The target is the mitochondrial 10 kDa heat shock protein of amniotes, the co-chaperonin of Hsp60. Its binding site combines an exposed strand edge, a hydrophobic patch and a pair of arginines.

Target sequence: MAGQAFRKFLPLFDRVLVERSAAETVTKGGIMLPEKSQGKVLQAKVVAVGSGSKGKGGEIQPVSVKVGDKVLLPEYGGTKVVLDDKDYFLFRDGDILGKYVD

Starting minibinder, 90 residues: SNPEAEEEFLKRVRMEMKIKEENGILIARIRVYDKDDKVILIMTVRFDKETGEVSYEVDSADPDFDPELLEFLKEEALEDAISMFMMLNQ

This is the structural model for those sequences.
């Protein structure tokens, strides 16, 4: 039996969906990092973003990243999302440590 | 509740979500584990793409877990699921 139904959406668009890079396990010189040290190089690519959240004056405060950005993630937090047999991670925008510039 | 304590608590749990679509309904099943991989919460959230209705049910919850933190986890799981539904339904 279904639990509770909601009839309106909360503005929960501060989330960023990312896909971890397979290269996170390899240094730039091709040397494999030990498994525990891989947490220091948690790189991912942004594949979807929320539209941002509404500020108090009604303006949209967009997320800090865009689709295609390479970002650095903490070892903790986020939600692993399995969609179409692929693994993604969902993070709050504020929990992303930073983005790389080309 | 204390947002700082809740953020620290989230570092000690692992959240996983599997999403599928059946008959125009997006279905997210969320599992939350503690540091020992013990299941704290299993929750199913549904989004009807035609009507826009969202519902959820708790499939399993650890009865000995702190009820205030459990409620916080349900809210986090629901927010994650809704965010995914909105991203997928664009």

All structures and binding outcomes described here come from computational prediction, and none has been measured.

At the start, the binder's first strand pairs with the backbone of target Lys80 and Val82. Its second helix presents acidic side chains to target Arg15 and Arg92, and nonpolar ones to the patch around target Leu17 and Leu90. Each candidate is made from the template, the best design so far, and compared with it. Changes always refer to the binder.

Problem: Binder Glu76, in the second helix, forms salt bridges with target Arg15 and Arg92. What does E76F do?

Solution: Predicted affinity rises, and this candidate becomes the template. The ring lies against target Arg92, which now pairs with binder Glu7 instead of Glu79, while binder Ile82 reaches target Pro11. An aromatic face may suit the flat end of this arginine better than another acid does.

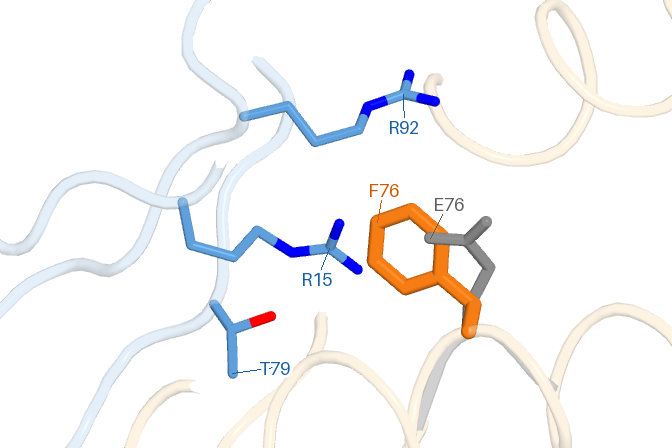
E76F with target Arg15, Thr79 and Arg92, showing the old side chain in gray, the new one in orange and target residues in blue. These views use one predicted model apiece and draw its polar contacts as dashes; the text follows the consensus of the predictions, so the two can differ.

Problem: Farther along that helix, binder Ser83 rests against target Arg15. How does S83A fare?

Solution: Predicted affinity holds steady, and the template stays. Alanine adds contact with target Phe13, and binder Met87 reaches target Phe13 and Leu17, but these additions bring no clear benefit.

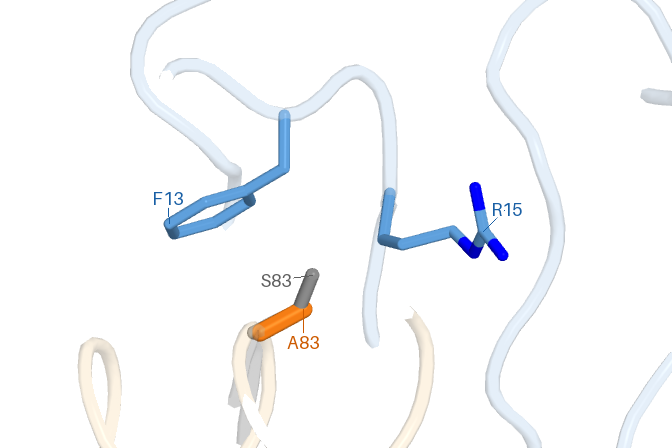
S83A beside target Phe13 and Arg15.

Problem: Binder Glu53, in the fourth strand, only grazes target Phe6. What follows from E53Q?

Solution: There is little difference in predicted affinity, so the change is dropped. Glutamine makes no lasting target contact, and binder Ile82 leaves target Pro11. Both contacts seem dispensable.

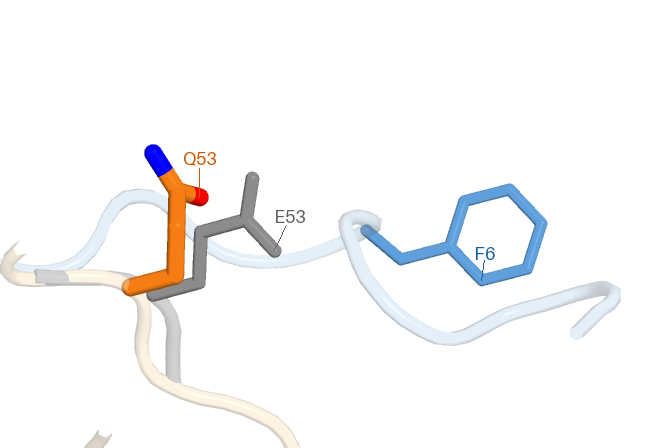
E53Q with target Phe6.

Problem: Binder Met15, in the first strand, touches target Thr79 and pairs with the Lys80 backbone. Binder Ser83 meets target Arg15, and binder Met87 covers target Arg15, Val16, Ala48, Val49 and Leu90. What happens with M15P+S83A+M87F?

Solution: Predicted affinity rises, and all three changes join E76F in the template. Proline preserves the strand contacts, alanine touches target Phe13 and Arg15, and phenylalanine spreads over target Phe13, Leu17, Ala48, Val49 and Gly50. The ring plausibly fills this nonpolar patch better. S83A alone was neutral, but the contributions within this combination cannot be separated.

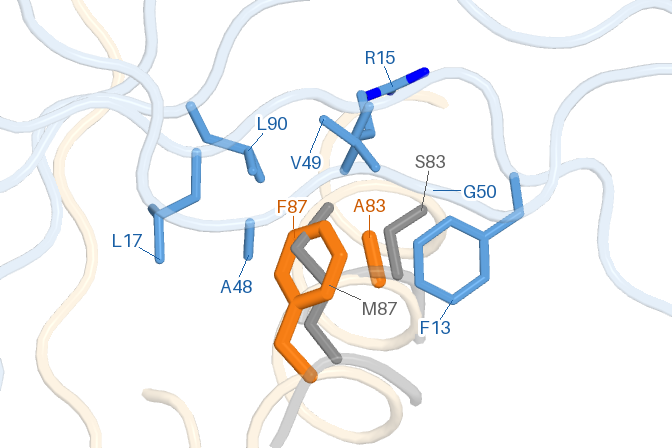
M87F and S83A among target Phe13, Arg15, Leu17, Ala48 and Val49.

Problem: Binder Glu7, in the first helix, pairs with target Arg92 near the like-charged Asp95. Binder Asp80 has a salt bridge to target Arg15, a hydrogen bond to Thr79 and contact with Leu90, while binder Ile82 now touches target Phe9. How does E7K+D80N+I82L compare?

Solution: Predicted affinity falls. Lysine only brushes target Asp95, leucine has no stable partner, and asparagine keeps its neighbors but holds target Arg15 by a neutral hydrogen bond. Losing the charge pairing with both arginines is a likely cost, though no change is isolated.

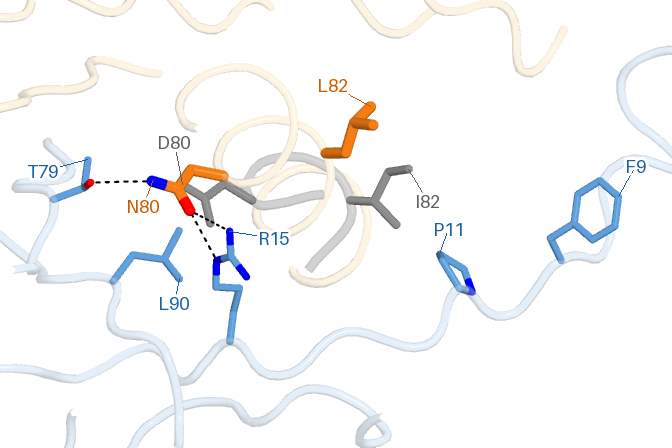
D80N and I82L with target Phe9, Arg15, Thr79 and Leu90.

Problem: Binder Lys11, in the first helix, skims target Tyr76, while binder Ala83 and Phe87 cover the patch around target Phe13. What is the effect of K11R+A83G+F87L?

Solution: Predicted affinity falls sharply. Arginine settles against target Tyr76, but glycine hardly reaches Arg15, and leucine retains only Ala48 and Val49 of the target patch. Reduced coverage and glycine's tendency to loosen helices probably outweigh the contacts gained elsewhere.

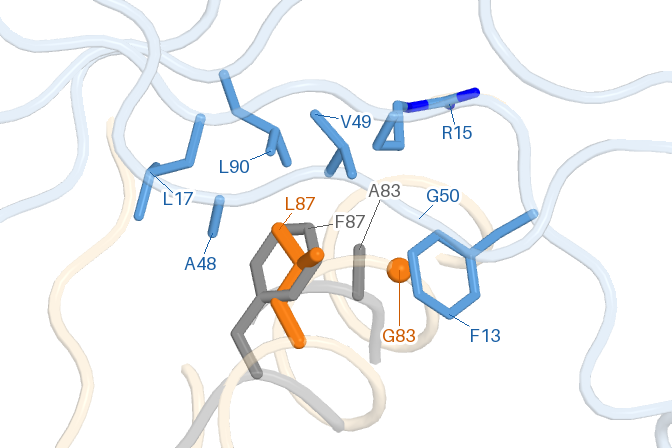
F87L and A83G with target Phe13, Arg15, Leu17, Ala48 and Val49.

Problem: Binder Glu16, in the first strand, lies alongside target Lys80. What does E16L bring?

Solution: The candidate matches the template in predicted affinity and is not kept. Leucine touches the same lysine, suggesting that a negative charge is unnecessary here.

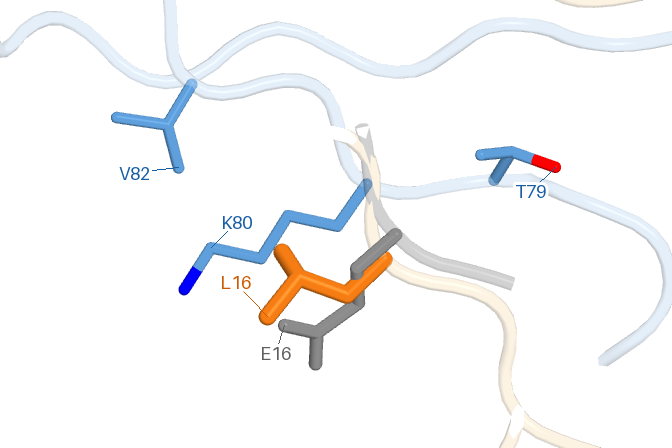
E16L beside target Thr79, Lys80 and Val82.

Problem: Binder Phe76 leans on target Arg92, and its backbone hydrogen-bonds to target Arg15. What happens with F76S?

Solution: The result is a fall in predicted affinity. Serine scarcely meets target Arg15, and target Arg92 switches from binder Glu7 back to Glu79. The ring appears both to supply contact and to help position Arg92.

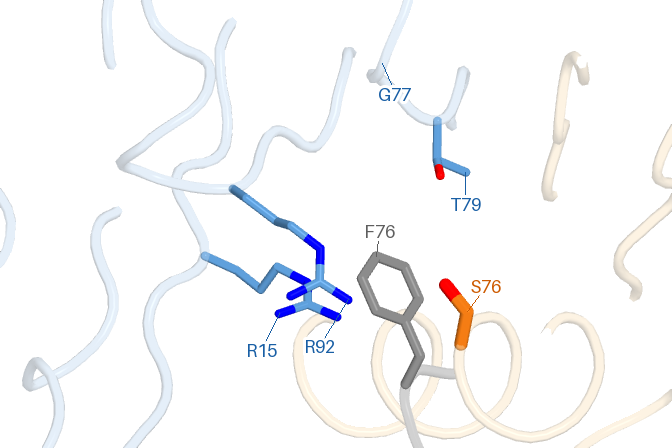
F76S with target Arg15, Gly77, Thr79 and Arg92.

Problem: Binder Leu10, in the first helix, grazes target Gly77 and Arg92. Binder Phe76 engages both arginines, and binder Met84 nestles among target Leu17, Val81 and Leu90. How does L10F+F76P+M84I fare?

Solution: Predicted affinity falls steeply. The new phenylalanine touches target Gly77, but proline gives up Arg92 and isoleucine misses Leu17. Proline may also strain the helix, so several causes are possible.

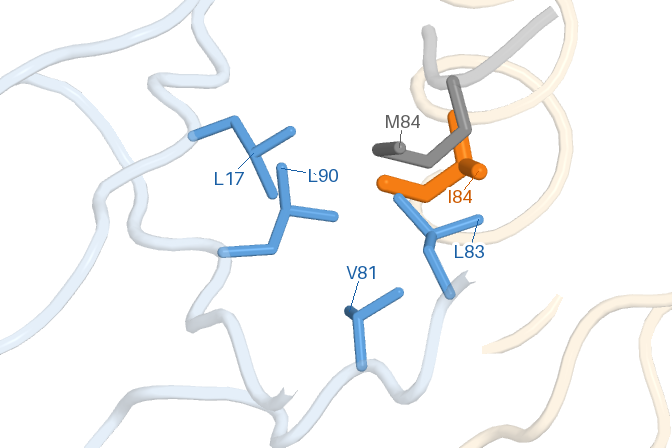
M84I among target Leu17, Val81, Leu83 and Leu90.

Problem: Binder Met86, late in the second helix, contacts target Phe13. What does M86L do?

Solution: Predicted affinity is essentially unchanged, and methionine stays. Leucine keeps target Phe13 and adds Pro11, so either nonpolar side chain seems adequate.

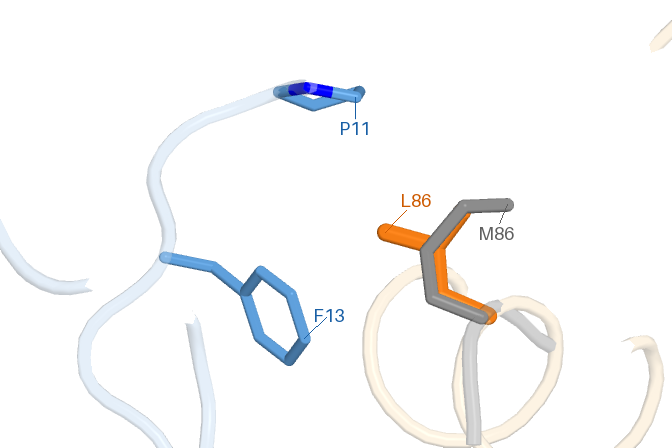
M86L beside target Pro11 and Phe13.

Problem: Binder Lys11 skims target Tyr76, binder Ala83 meets target Phe13 and Arg15, and binder Met86 shares that phenylalanine. What follows from K11Y+A83M+M86K?

Solution: Here predicted affinity falls. Tyrosine contacts target Tyr76 and Gly77 and hydrogen-bonds to Asp95, while the other two positions keep their partners. The contacts do not explain the loss, although crowding at binder position 83 or a charge beside target Phe13 could contribute.

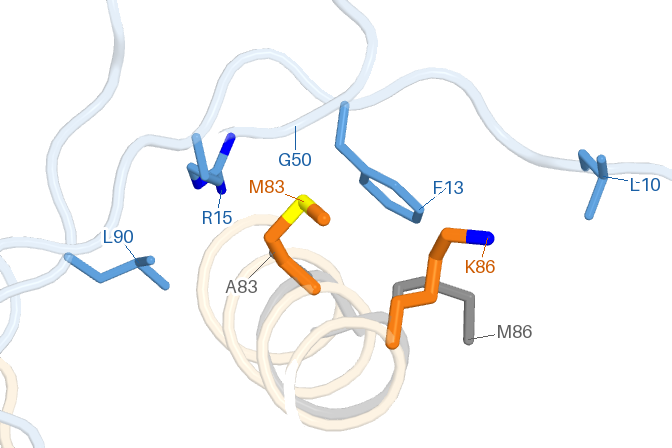
A83M and M86K with target Phe13, Arg15 and their neighbors.

Problem: Binder Asp80 sits within the second helix, engaging target Arg15, Thr79 and Leu90. What is the effect of D80P?

Solution: This single change brings a large fall in predicted affinity. The salt bridge and hydrogen bond vanish, leaving faint contact with target Leu90. The binder shifts, and its Glu7 parts from target Arg92. Lost polar anchoring and a distorted helix are both plausible causes.

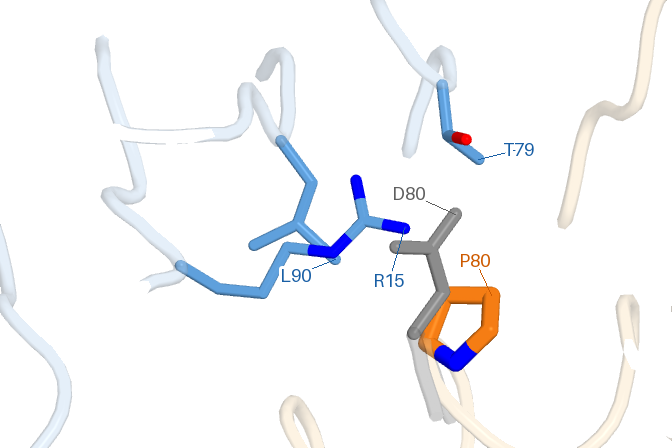
D80P with target Arg15, Thr79 and Leu90.

Problem: Binder Pro15 and Met17 pair with the target strand and touch its Thr79, with the methionine also reaching Val81. Binder Phe76 lies on target Arg92. How does P15Q+M17I+F76E compare?

Solution: Predicted affinity falls far below the template's. Backbone pairing survives, but isoleucine misses target Val81. Glutamate regains salt bridges to both arginines, while binder Glu7 loses its own. Undoing E76F probably accounts for part of the decline, and the strand changes may add to it.

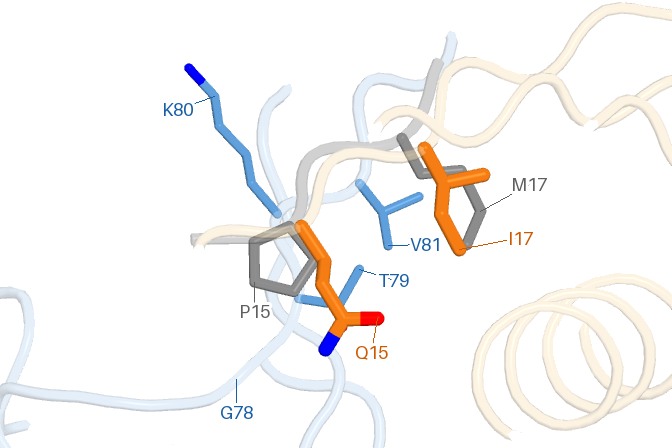
M17I and P15Q along target Gly78, Thr79, Lys80 and Val81.

Problem: Binder Glu7 and Phe76 both engage target Arg92, and binder Val54, in the fourth strand, brushes target Phe6. What happens with E7D+V54F+F76E?

Solution: Predicted affinity falls. The binder shifts, and neither aspartate nor the new phenylalanine holds a target contact. Glutamate again pairs with both arginines, which apparently does not make up for what is lost.

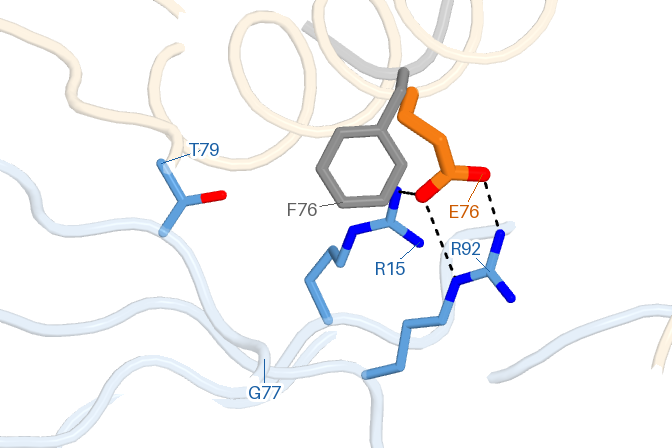
F76E with target Arg15, Gly77, Thr79 and Arg92.

Problem: Binder Leu10 makes only glancing contact with target Gly77 and Arg92. What does L10V do?

Solution: With valine, predicted affinity falls. The same faint contacts remain, so they offer no explanation. One possibility is that valine, branched close to the backbone, suits the first helix less well.

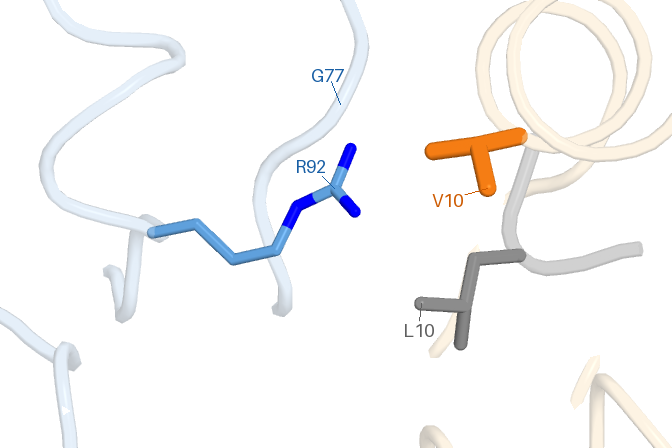
L10V near target Gly77 and Arg92.

Problem: Binder Glu16 lies against target Lys80. What follows from reversing its charge with E16K?

Solution: Predicted affinity stays level, and the template is retained. The new lysine only skims target Thr79 and Lys80. Together with E16L, this suggests that the side chain matters little.

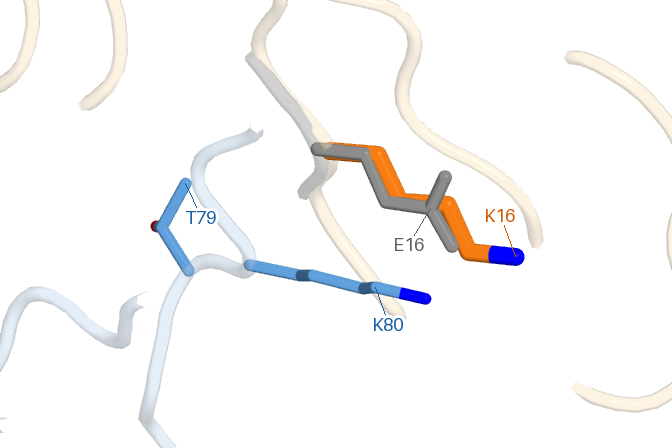
E16K beside target Thr79 and Lys80.

Problem: Binder Phe9, in the first helix, and Phe65, in a loop, have no lasting target contacts. Binder Ile19 pairs with the backbone of target Val82. How does F9L+I19V+F65A fare?

Solution: No clear difference in predicted affinity emerges, and the changes are set aside. Valine preserves the backbone bond, and the other two positions still lack target partners. Binder Glu6 takes over target Arg92 as binder Glu7 turns to target Tyr76, perhaps an even exchange.

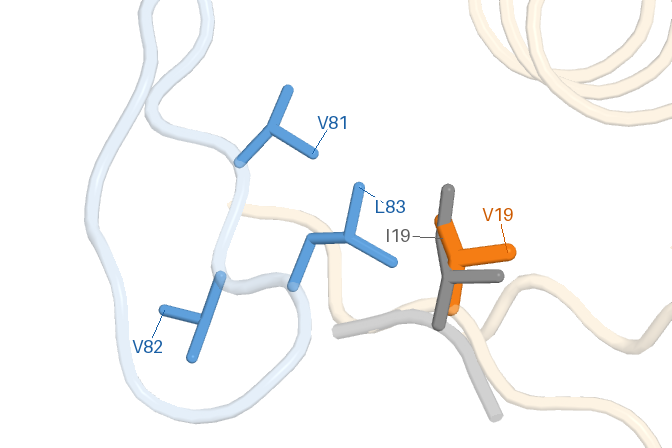
I19V along target Val81, Val82 and Leu83.

Problem: Binder Pro15 meets target Thr79 and Lys80. In the second helix, binder Leu78 grazes target Phe6, and binder Leu88 rests on target Leu83. What is the effect of P15A+L78I+L88F?

Solution: Predicted affinity falls. Alanine and phenylalanine keep the existing partners, but isoleucine loses touch with the target, and binder Ile19 loses its backbone bond to target Val82. Frayed strand pairing may be responsible, though it cannot be traced to one change.

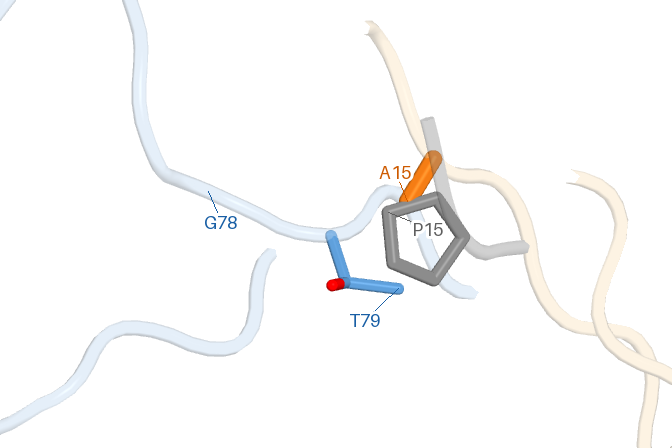
P15A beside target Gly78 and Thr79.

The best design overall is the fourth candidate, carrying M15P+E76F+S83A+M87F. Its predicted affinity is far above that of the starting design, and its interface is modelled with confidence.

Final sequence: SNPEAEEEFLKRVRPEMKIKEENGILIARIRVYDKDDKVILIMTVRFDKETGEVSYEVDSADPDFDPELLEFLKEFALEDAIAMFMFLNQ

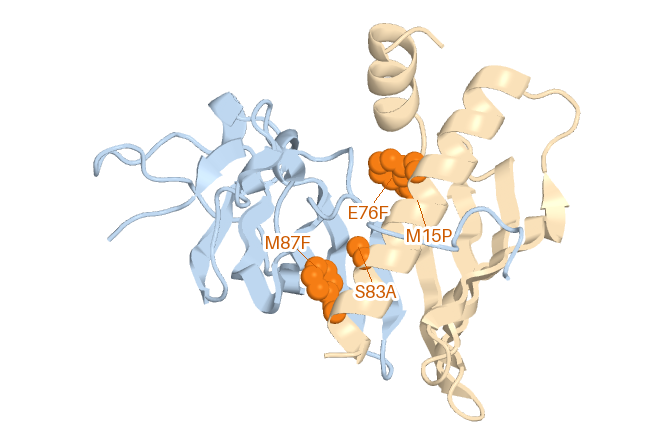
The final complex, with the target in pale blue, the binder in pale orange and the side chains changed by M15P+E76F+S83A+M87F as orange spheres.

The predictions favor a binder that pairs a strand with target Lys80 and Val82 and lays a helix across the arginines and the hydrophobic patch. The clearest preferences are an aromatic ring at binder position 76, against target Arg92, and aspartate at position 80, facing target Arg15 and Thr79. Leucine also does better than valine at binder position 10.

Evidence from combined changes supports phenylalanine at binder position 87 with a small alanine at 83, and methionines at 17 and 84 to reach target Val81 and Leu17. Proline fits at binder position 15, while position 16 accepts varied side chains and position 86 takes methionine or leucine.

The predictions argue against proline or glycine within the contacting helix, against shrinking the side chains that cover the hydrophobic patch, and against trading binder Phe76 for extra salt bridges.